The target is PxpB, a subunit of 5-oxoprolinase, from Cyclobacteriaceae. Its site is a spread of loops and strands, with aromatic residues, glycines and prolines alongside several lysines and arginines.

Target sequence: MDIKLKLIQSRLLEISWPKEISPKTLSEMIEVKRFLEKEYTEGIKEIRMGYHCLSLKLQIEITKEEAEELLEEIQAVKLEIQVPTSKLWTIPVCYDGEWGIDLEKISKIHNLSPEEIIKRHLSPEYLLYFYGFLPGFMYLGGLDETLNTPRKSNPDRSVPAGSVAIGGKQTGIYPSESPGGWHVLGNCPISIFDINQNPPVKAQVNDKIKFKAIDLDEYKELKALSKAGKYQLQHD

The starting design is a helical minibinder of 72 residues: DKEEFIKEFLEFLRKLLEKYSKYKKEQLKNFPISKETFYDFMGIEFDDEDEDEEYLDEVYKEFLEIYDKVTN

The predicted pose of the binder on its target:
């Protein structure tokens, strides 16, 4: 495995993969996390999964030498990657009207029509890498490279709940109103996060996400169904 | 600019976590944070410049103290 290790604090260790969106990287991260949970149950308080990293919250302080020994142990383990069958979730998105907030800006940046941007955004089956610290925020990999868009230099103070957006090489969905710097392409009328449910999200890490374009009339209909608790997120 | 946004975002996150921790803090543990995702969300790219990295590490450490205090 091509990994690096850094002590952030005396009890916070970070293990990093190369900055690439890859199913192989995700599979390795899942297996390393499982190994650490099994072998270091008492020594590790929490393992947090990011795009290219695992963040380890430790029960006790460790030295740099001890951290390096852990890295060598991780690299020496033969990992047999057996990834469970993933689901493909269909998520409705309205790109029309008021919801394509930043479509004109992205159009100018890339010299692409809004229609072409939407087409390219709809085309992939995205990989769900993880949920972020904003509860329910999906980080999705597989964005068409022609749509890679640096985050806004002046982030918005309030991004609407349900906003479907692009940030760097990624796309994702804002589960709630929040500040943010991603460029907004559309809006999902379906609530994907509910703190009162267990689990609070339906799609799992390593599942696939495919967007489906809907018009404004369907947006309103699905939003009403979702609020009433009468919409079930679709998967295969 | 970026420093001002970071401070506003940390305050937003503190309030959000406090809101959820009173009733649903076990659910917050399903949404962990890493240094990488913390900076990606804020629109801050990692690079090789040592001074920027040192400042960002300090900001991340400060946020983690808030996060741990709220979630524990």
């Amino acid at each position: 495995m091509d990994i690096k290790l850094k002590l952030i604090q005396s009890r916070l260790l970070e293990i990093s993969w190369p900055k690439e969106i890859s199913p192989k990287t995700l599979s390795e991260m899942i297996e390393v996390k499982r190994f650490l949970e099994k072998e270091y149950t008492e020594g590790i308080k929490e393992i947090r999964m990011g795009y290219h990293c695992l963040s380890l919250k430790l029960q006790i302080e460790i030295t740099k030498e001890e951290a390096e020994e852990l890295l060598e142990e991780i690299q020496a383990v033969k990992l047999e990657i057996q990834v469970p069958t993933s689901k493909l979730w269909t998520i409705p998105v309205c790109y029309d009207g008021e919801w394509g907030i930043d479509l004109e800006k992205i159009s100018k940046i890339h010299n692409l029509s809004p229609e072409e941007i939407i087409k390219r955004h709809l085309s992939p089956e995205y990989l769900l890498y993880f949920y972020g610290f904003l509860p329910g925020f999906m980080y999705l990999g597989g964005l068409d490279e022609t749509l890679n868009t640096p985050r806004k230099s002046n982030p918005d103070r309030s991004v609407p709940a349900g906003s479907v957006a692009i940030g760097g090489k990624q796309t994702g969905i804002y589960p709630s109103e929040s500040p943010g710097g991603w460029h907004v392409l559309g809006n999902c009328p379906i609530s994907i996060f509910d703190i009162n449910q267990n689990p609070p999200v339906k799609a799992q890490v390593n599942d696939k996400i495919k967007f489906k374009a809907i018009d404004l009339d369907e947006y309103k209909e699905l939003k009403a169904l979702s609020k009433a608790g009468k919409y079930q997120l679709q998967h295969d | 600019d970026k420093e001002e946004f970071i401070k506003e975002f940390l305050e937003f996150l503190r309030k959000l976590l406090e809101k959820y921790s009173k009733y649903k803090k076990e659910q917050l543990k399903n949404f962990p944070i890493s240094k990488e995702t913390f900076y990606d969300f804020m629109g801050i790219e990692f690079d090789d410049e040592d001074e920027d990295e040192e400042y960002l590490d300090e900001v991340y450490k400060e946020f983690l103290e808030i996060y741990d205090k709220v979630t524990n």

Every structure and outcome here is a model's prediction, and none is a laboratory measurement. Substitutions are always in the binder, and each variant is built on and compared with the working design, the best so far.

We begin with K to R at position 24 and F to E at position 31. The predicted verdict is a loss. In the starting design, K24 lies against target I195, while F31, in helix 2, nestles among target Y131, P135, G136, F193, P200 and V201. The variant cannot be placed reliably. A carboxylate probably suits that nonpolar patch poorly, though the two substitutions are not separated.

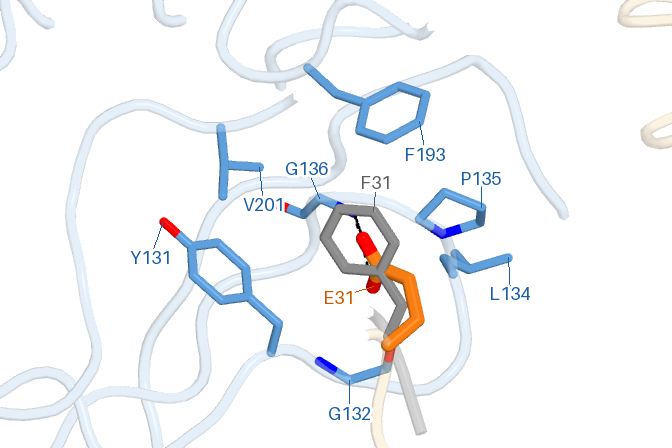
F to E at position 31 near target Y131, P135 and F193, with the old side chain gray, the new one orange and target residues blue. Each close-up shows one of several predicted models, with close polar atoms joined by dashes; a bond that most other predictions lack is treated as absent in the text.

With F to V at position 9, F to D at position 46 and F to Y at position 63, predicted affinity comes out ahead. V9, in helix 1, keeps the contacts with target F133 and P179. Loop residue D46 forms a salt bridge with target K19, where phenylalanine only rested against it, and Y63, in helix 4, now grazes target F133. The charge pair is an attractive explanation, but credit belongs to the set, which becomes the working design.

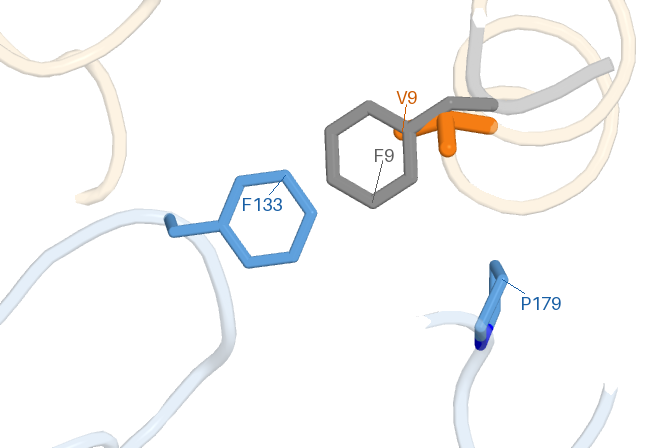
F to V at position 9, beside target F133 and P179.

Once F to L at position 12 and F to W at position 41 are made, the modelled interaction is essentially preserved. In helix 1, L12 retains target S178 and P179 but gives up L134 and E177. In helix 3, W41 keeps target F133, adds F137 and hydrogen-bonds to Y139. These changes may offset each other, and neither is kept.

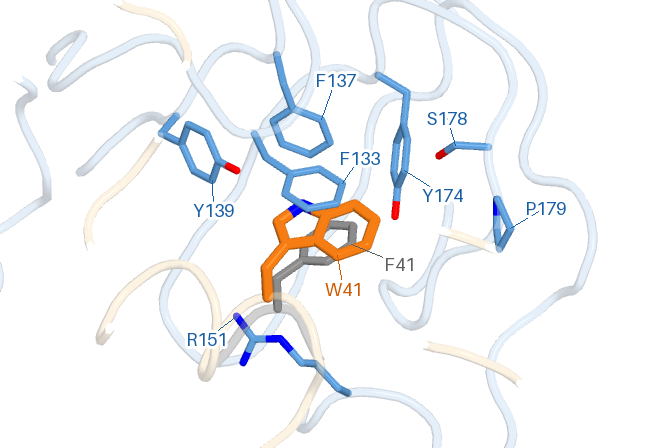
F to W at position 41, among target F133, F137 and Y139.

After E to D at position 8, L to I at position 13 and K to Y at position 29, predicted binding moves neither up nor down. D8 keeps the salt bridge to target R157, and I13 still meets target F133. Unlike the lysine, Y29 settles against target Y131, P200 and V201, with hydrogen bonds to G136 and Q204. However, binder F31 loses target P135, and binder E36 its bond to target H52. New contacts need not mean a net gain, and the working design stays.

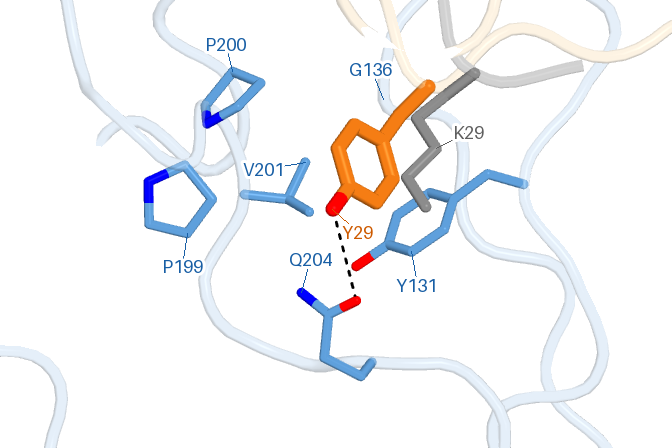
K to Y at position 29, with target Y131, P200, V201 and Q204.

K to L at position 24, on its own, is a probable impairment, and a large one. This loop lysine has no steady target contact in the working design, and the variant has no trustworthy placement, so contacts do not explain the result. The variant is dropped.

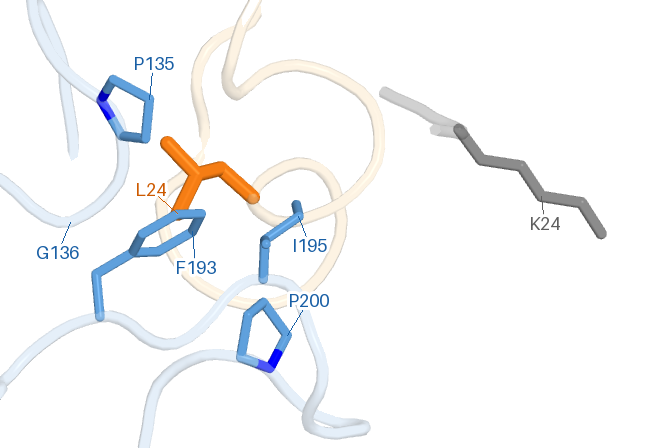
K to L at position 24, overlaid on the earlier design's pose near target F193, I195 and P200.

Next come I to F at position 33 and S to L at position 34. The computed verdict is a loss. These loop residues leave target G132, F133 and C53 as the binder shifts: its F33 now meets target L12, R48 and S55, and its L34 also meets S55. The bulkier pair may not fit the original seat, and is discarded.

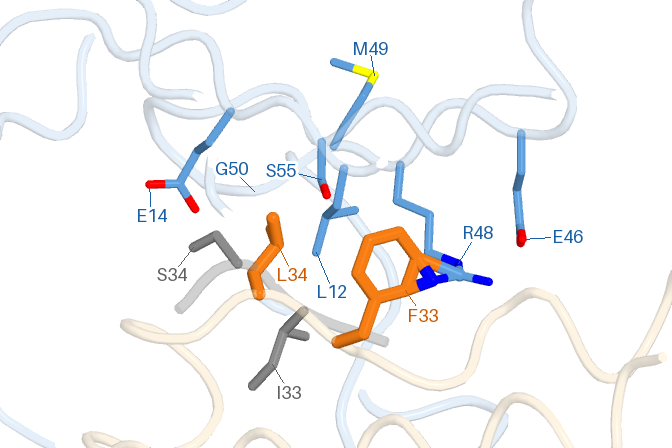
I to F at position 33 and S to L at position 34, near target L12, R48 and S55.

For N to K at position 30 with K to E at position 61, expected affinity comes out ahead. Position 30 remains peripheral, brushing target Y131 and P200, while E61 in helix 4 turns a simple contact with target Q9 into a hydrogen bond. Elsewhere, binder Q27 gains a hydrogen bond to target N198, and binder F41 reaches target W182. The benefit may be partly indirect. Both substitutions are carried forward.

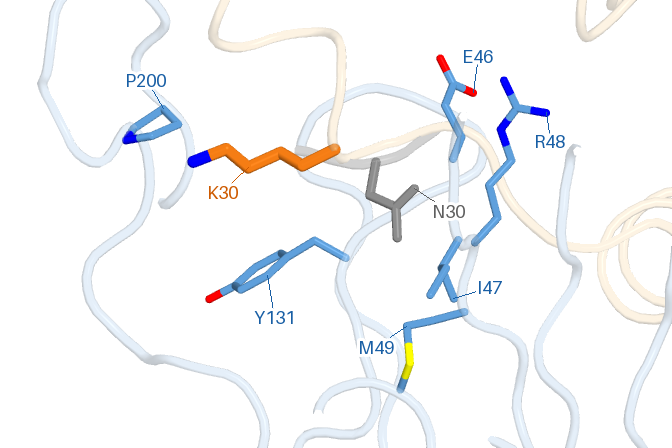
N to K at position 30, with target E46, Y131 and P200.

Once L to Q at position 13 and I to L at position 33 are made, the predicted interaction is severely undermined. L13 only skimmed the target, whereas Q13 hydrogen-bonds to the backbone of target F133. L33 exchanges target F130 for Y139. Meanwhile binder L17, F38 and F41 lose target P135, F133 and F137, respectively. The new bond apparently cannot repay the disturbed packing, and the pair is dropped.

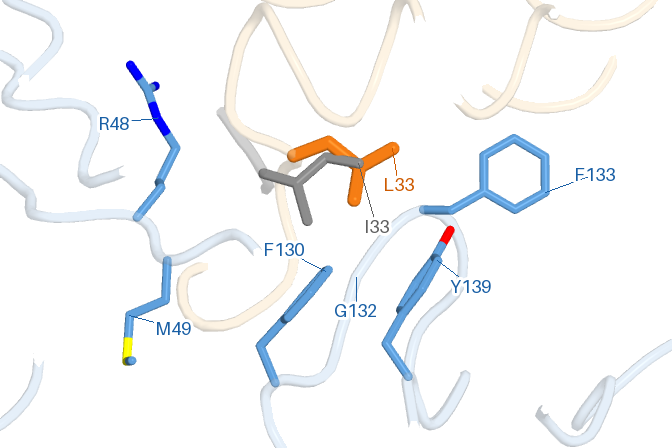
I to L at position 33, among target F130, G132, F133 and Y139.

Per the model, binding after K to L at position 24 and N to D at position 72 moves upward. Where lysine grazed target I195, L24 sits against the nonpolar F193, I195 and P200. The previously unengaged terminal position gains a salt bridge to target K57. Both join the working design. Since L24 alone fared badly earlier, its value seems to depend on context, whether D72 or the intervening substitutions at 30 and 61.

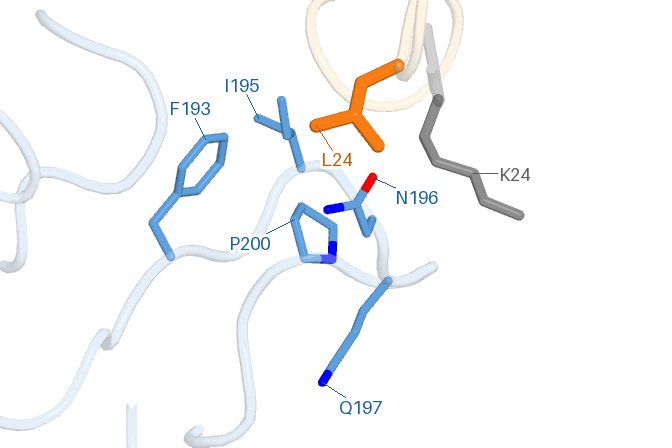
K to L at position 24, beside target F193, I195 and P200.

F to Y at position 41 is a probable impairment of large size. F41 lies against target F133, F137 and W182. Tyrosine keeps F133 and hydrogen-bonds to the backbone of target P179, but loses the other rings. Accommodating the hydroxyl plausibly draws the side chain out of its aromatic surroundings. F41 stays.

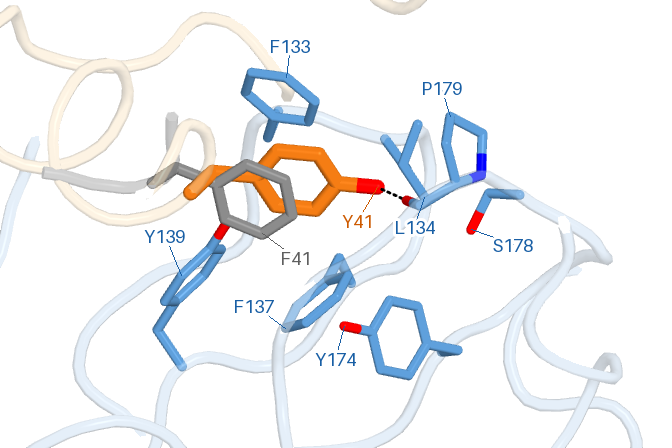
F to Y at position 41, with target F133, F137 and P179.

Now take L to F at position 28 together with F to Y at position 41. The predicted verdict is a heavy loss. L28, in helix 2, had rested on target P135, but this variant's placement is too uncertain to read new contacts. Y41 could account for the damage by itself, so we learn little about F28. Neither is kept.

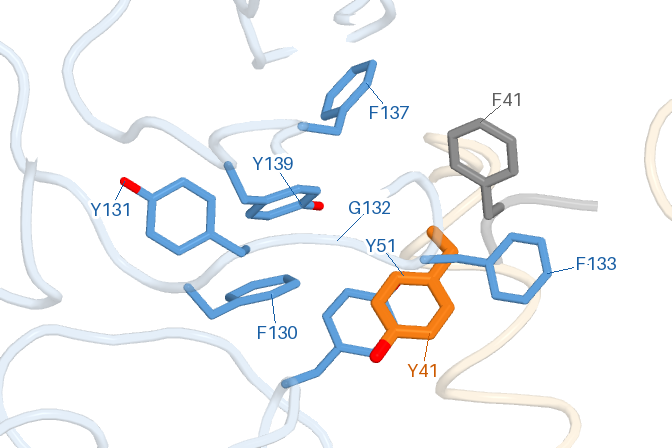
F to Y at position 41, near target F130, F133 and F137.

With T to W at position 37, computed affinity comes out far behind. T37, in helix 3, sits against target F130, and the variant finds no dependable binding arrangement. There may simply be no room for an indole, and threonine is retained.

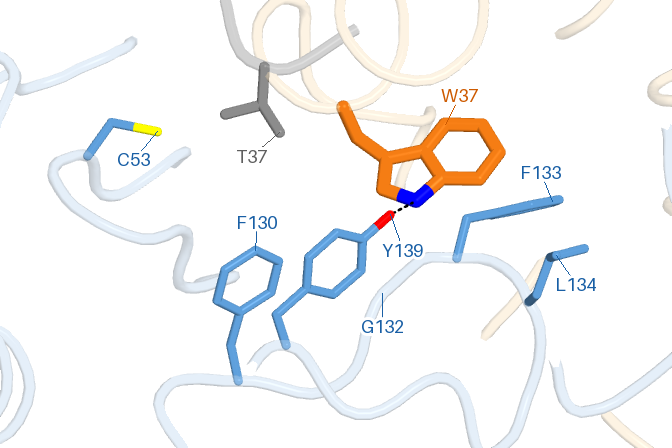
T to W at position 37, with target F130, F133 and Y139.

Once I to V at position 33 is made, the modelled interaction is strengthened. Valine keeps target G132 and F133 while releasing F130, and binder E36 gains a hydrogen bond to target H52. Removing one carbon while keeping the branched shape may let the loop settle more comfortably. V33 enters the working design.

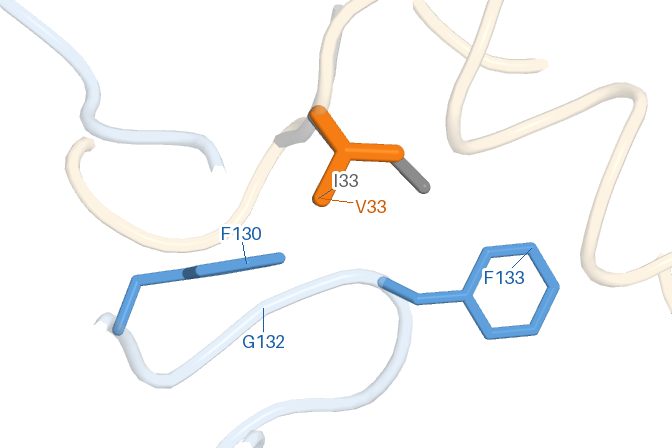
I to V at position 33, beside target F130, G132 and F133.

After K to N at position 35, predicted binding moves downward. Both residues make the backbone hydrogen bond from helix 3 to target E14, so local contacts do not explain it. Binder K29 does lose its backbone bond to target R48, which suggests an indirect effect. K35 stays.

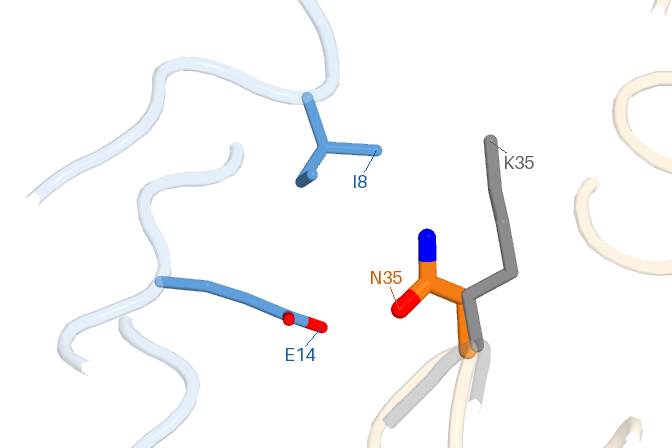
K to N at position 35, near target I8 and E14.

F to H at position 12, S to Y at position 34 and D to T at position 40 amount to a probable major impairment. H12 bonds to the backbone of target E177 but loses L134, while Y34 leans more fully on target E14 and C53. D40 had a salt bridge and backbone bond to target R151 and a hydrogen bond to Q170; T40 merely brushes both. Losing that network is a plausible cause, though not an isolated one. The set is dropped.

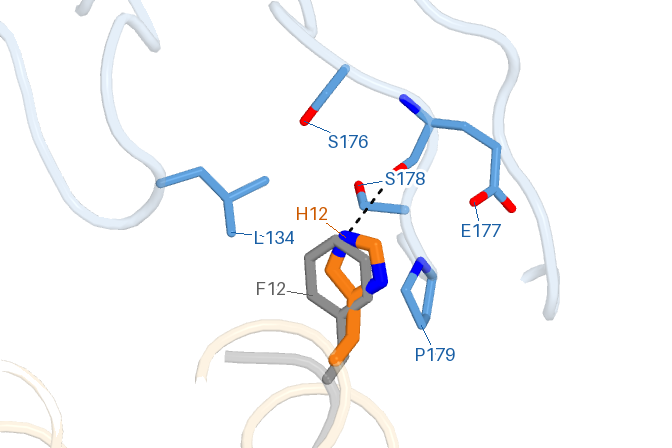
F to H at position 12, with target L134, E177, S178 and P179.

For L to Y at position 13 and L to Y at position 24, the computed verdict is a large loss. Y13 lies on target F133, and Y24 leaves target F193 and P200, keeping I195 and hydrogen-bonding to N196. The binder shifts, and its L17 and Y20 both lose target P135. The larger rings may displace helix 1, and neither is adopted.

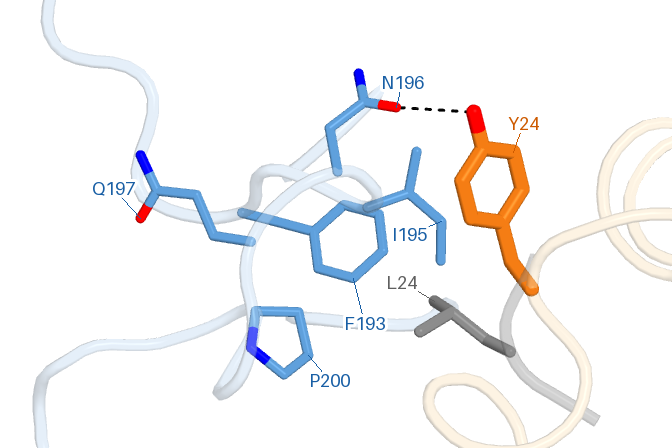
L to Y at position 24, near target F193, I195, N196 and P200.

The best design overall carries V9, L24, K30, V33, D46, E61, Y63 and D72. It is predicted to bind far better than the start, with a confidently modelled interface.

Final sequence: DKEEFIKEVLEFLRKLLEKYSKYLKEQLKKFPVSKETFYDFMGIEDDDEDEDEEYLDEVYEEYLEIYDKVTD

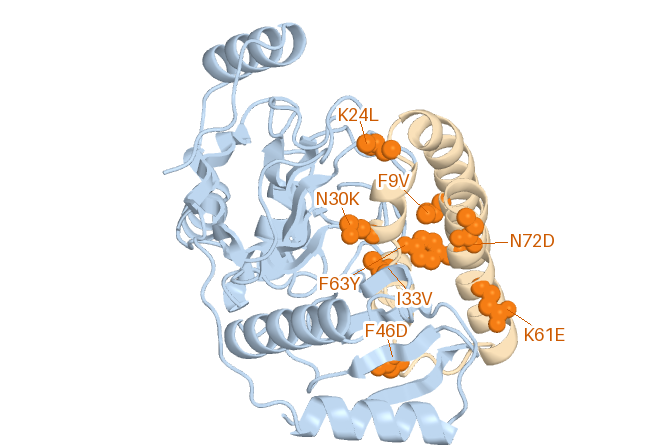
The final complex, with the target pale blue, the binder pale orange and side chains that differ from the start as orange spheres.

The predictions favor a binder that surrounds the target loop around F133 and P135 with fitted nonpolar side chains. Binder V9, F12, F31, V33, F38 and F41 do much of this, while Y63 and Y67 hydrogen-bond to that loop's backbone. Single substitutions give the clearest preferences: valine over isoleucine at 33, lysine over asparagine at 35, threonine over tryptophan at 37 and phenylalanine over tyrosine at 41. Binder Y20 and L24 cover the patch at target F193 and I195, although leucine at 24 is favored only in combination.

Around this core, the favored design sets acids against the target's basic residues: binder E8 with target R157, D40 with R151, E36 and D46 with K19, and D68 and D72 with K57. On the less certain evidence of combined substitutions, the predictions disfavor an acid at 31, extra bulk at 33 and 34, tyrosines at 13 and 24, and removal of the acid at 40. They also repeatedly disfavor variants that gain a hydrogen bond while giving up nonpolar packing.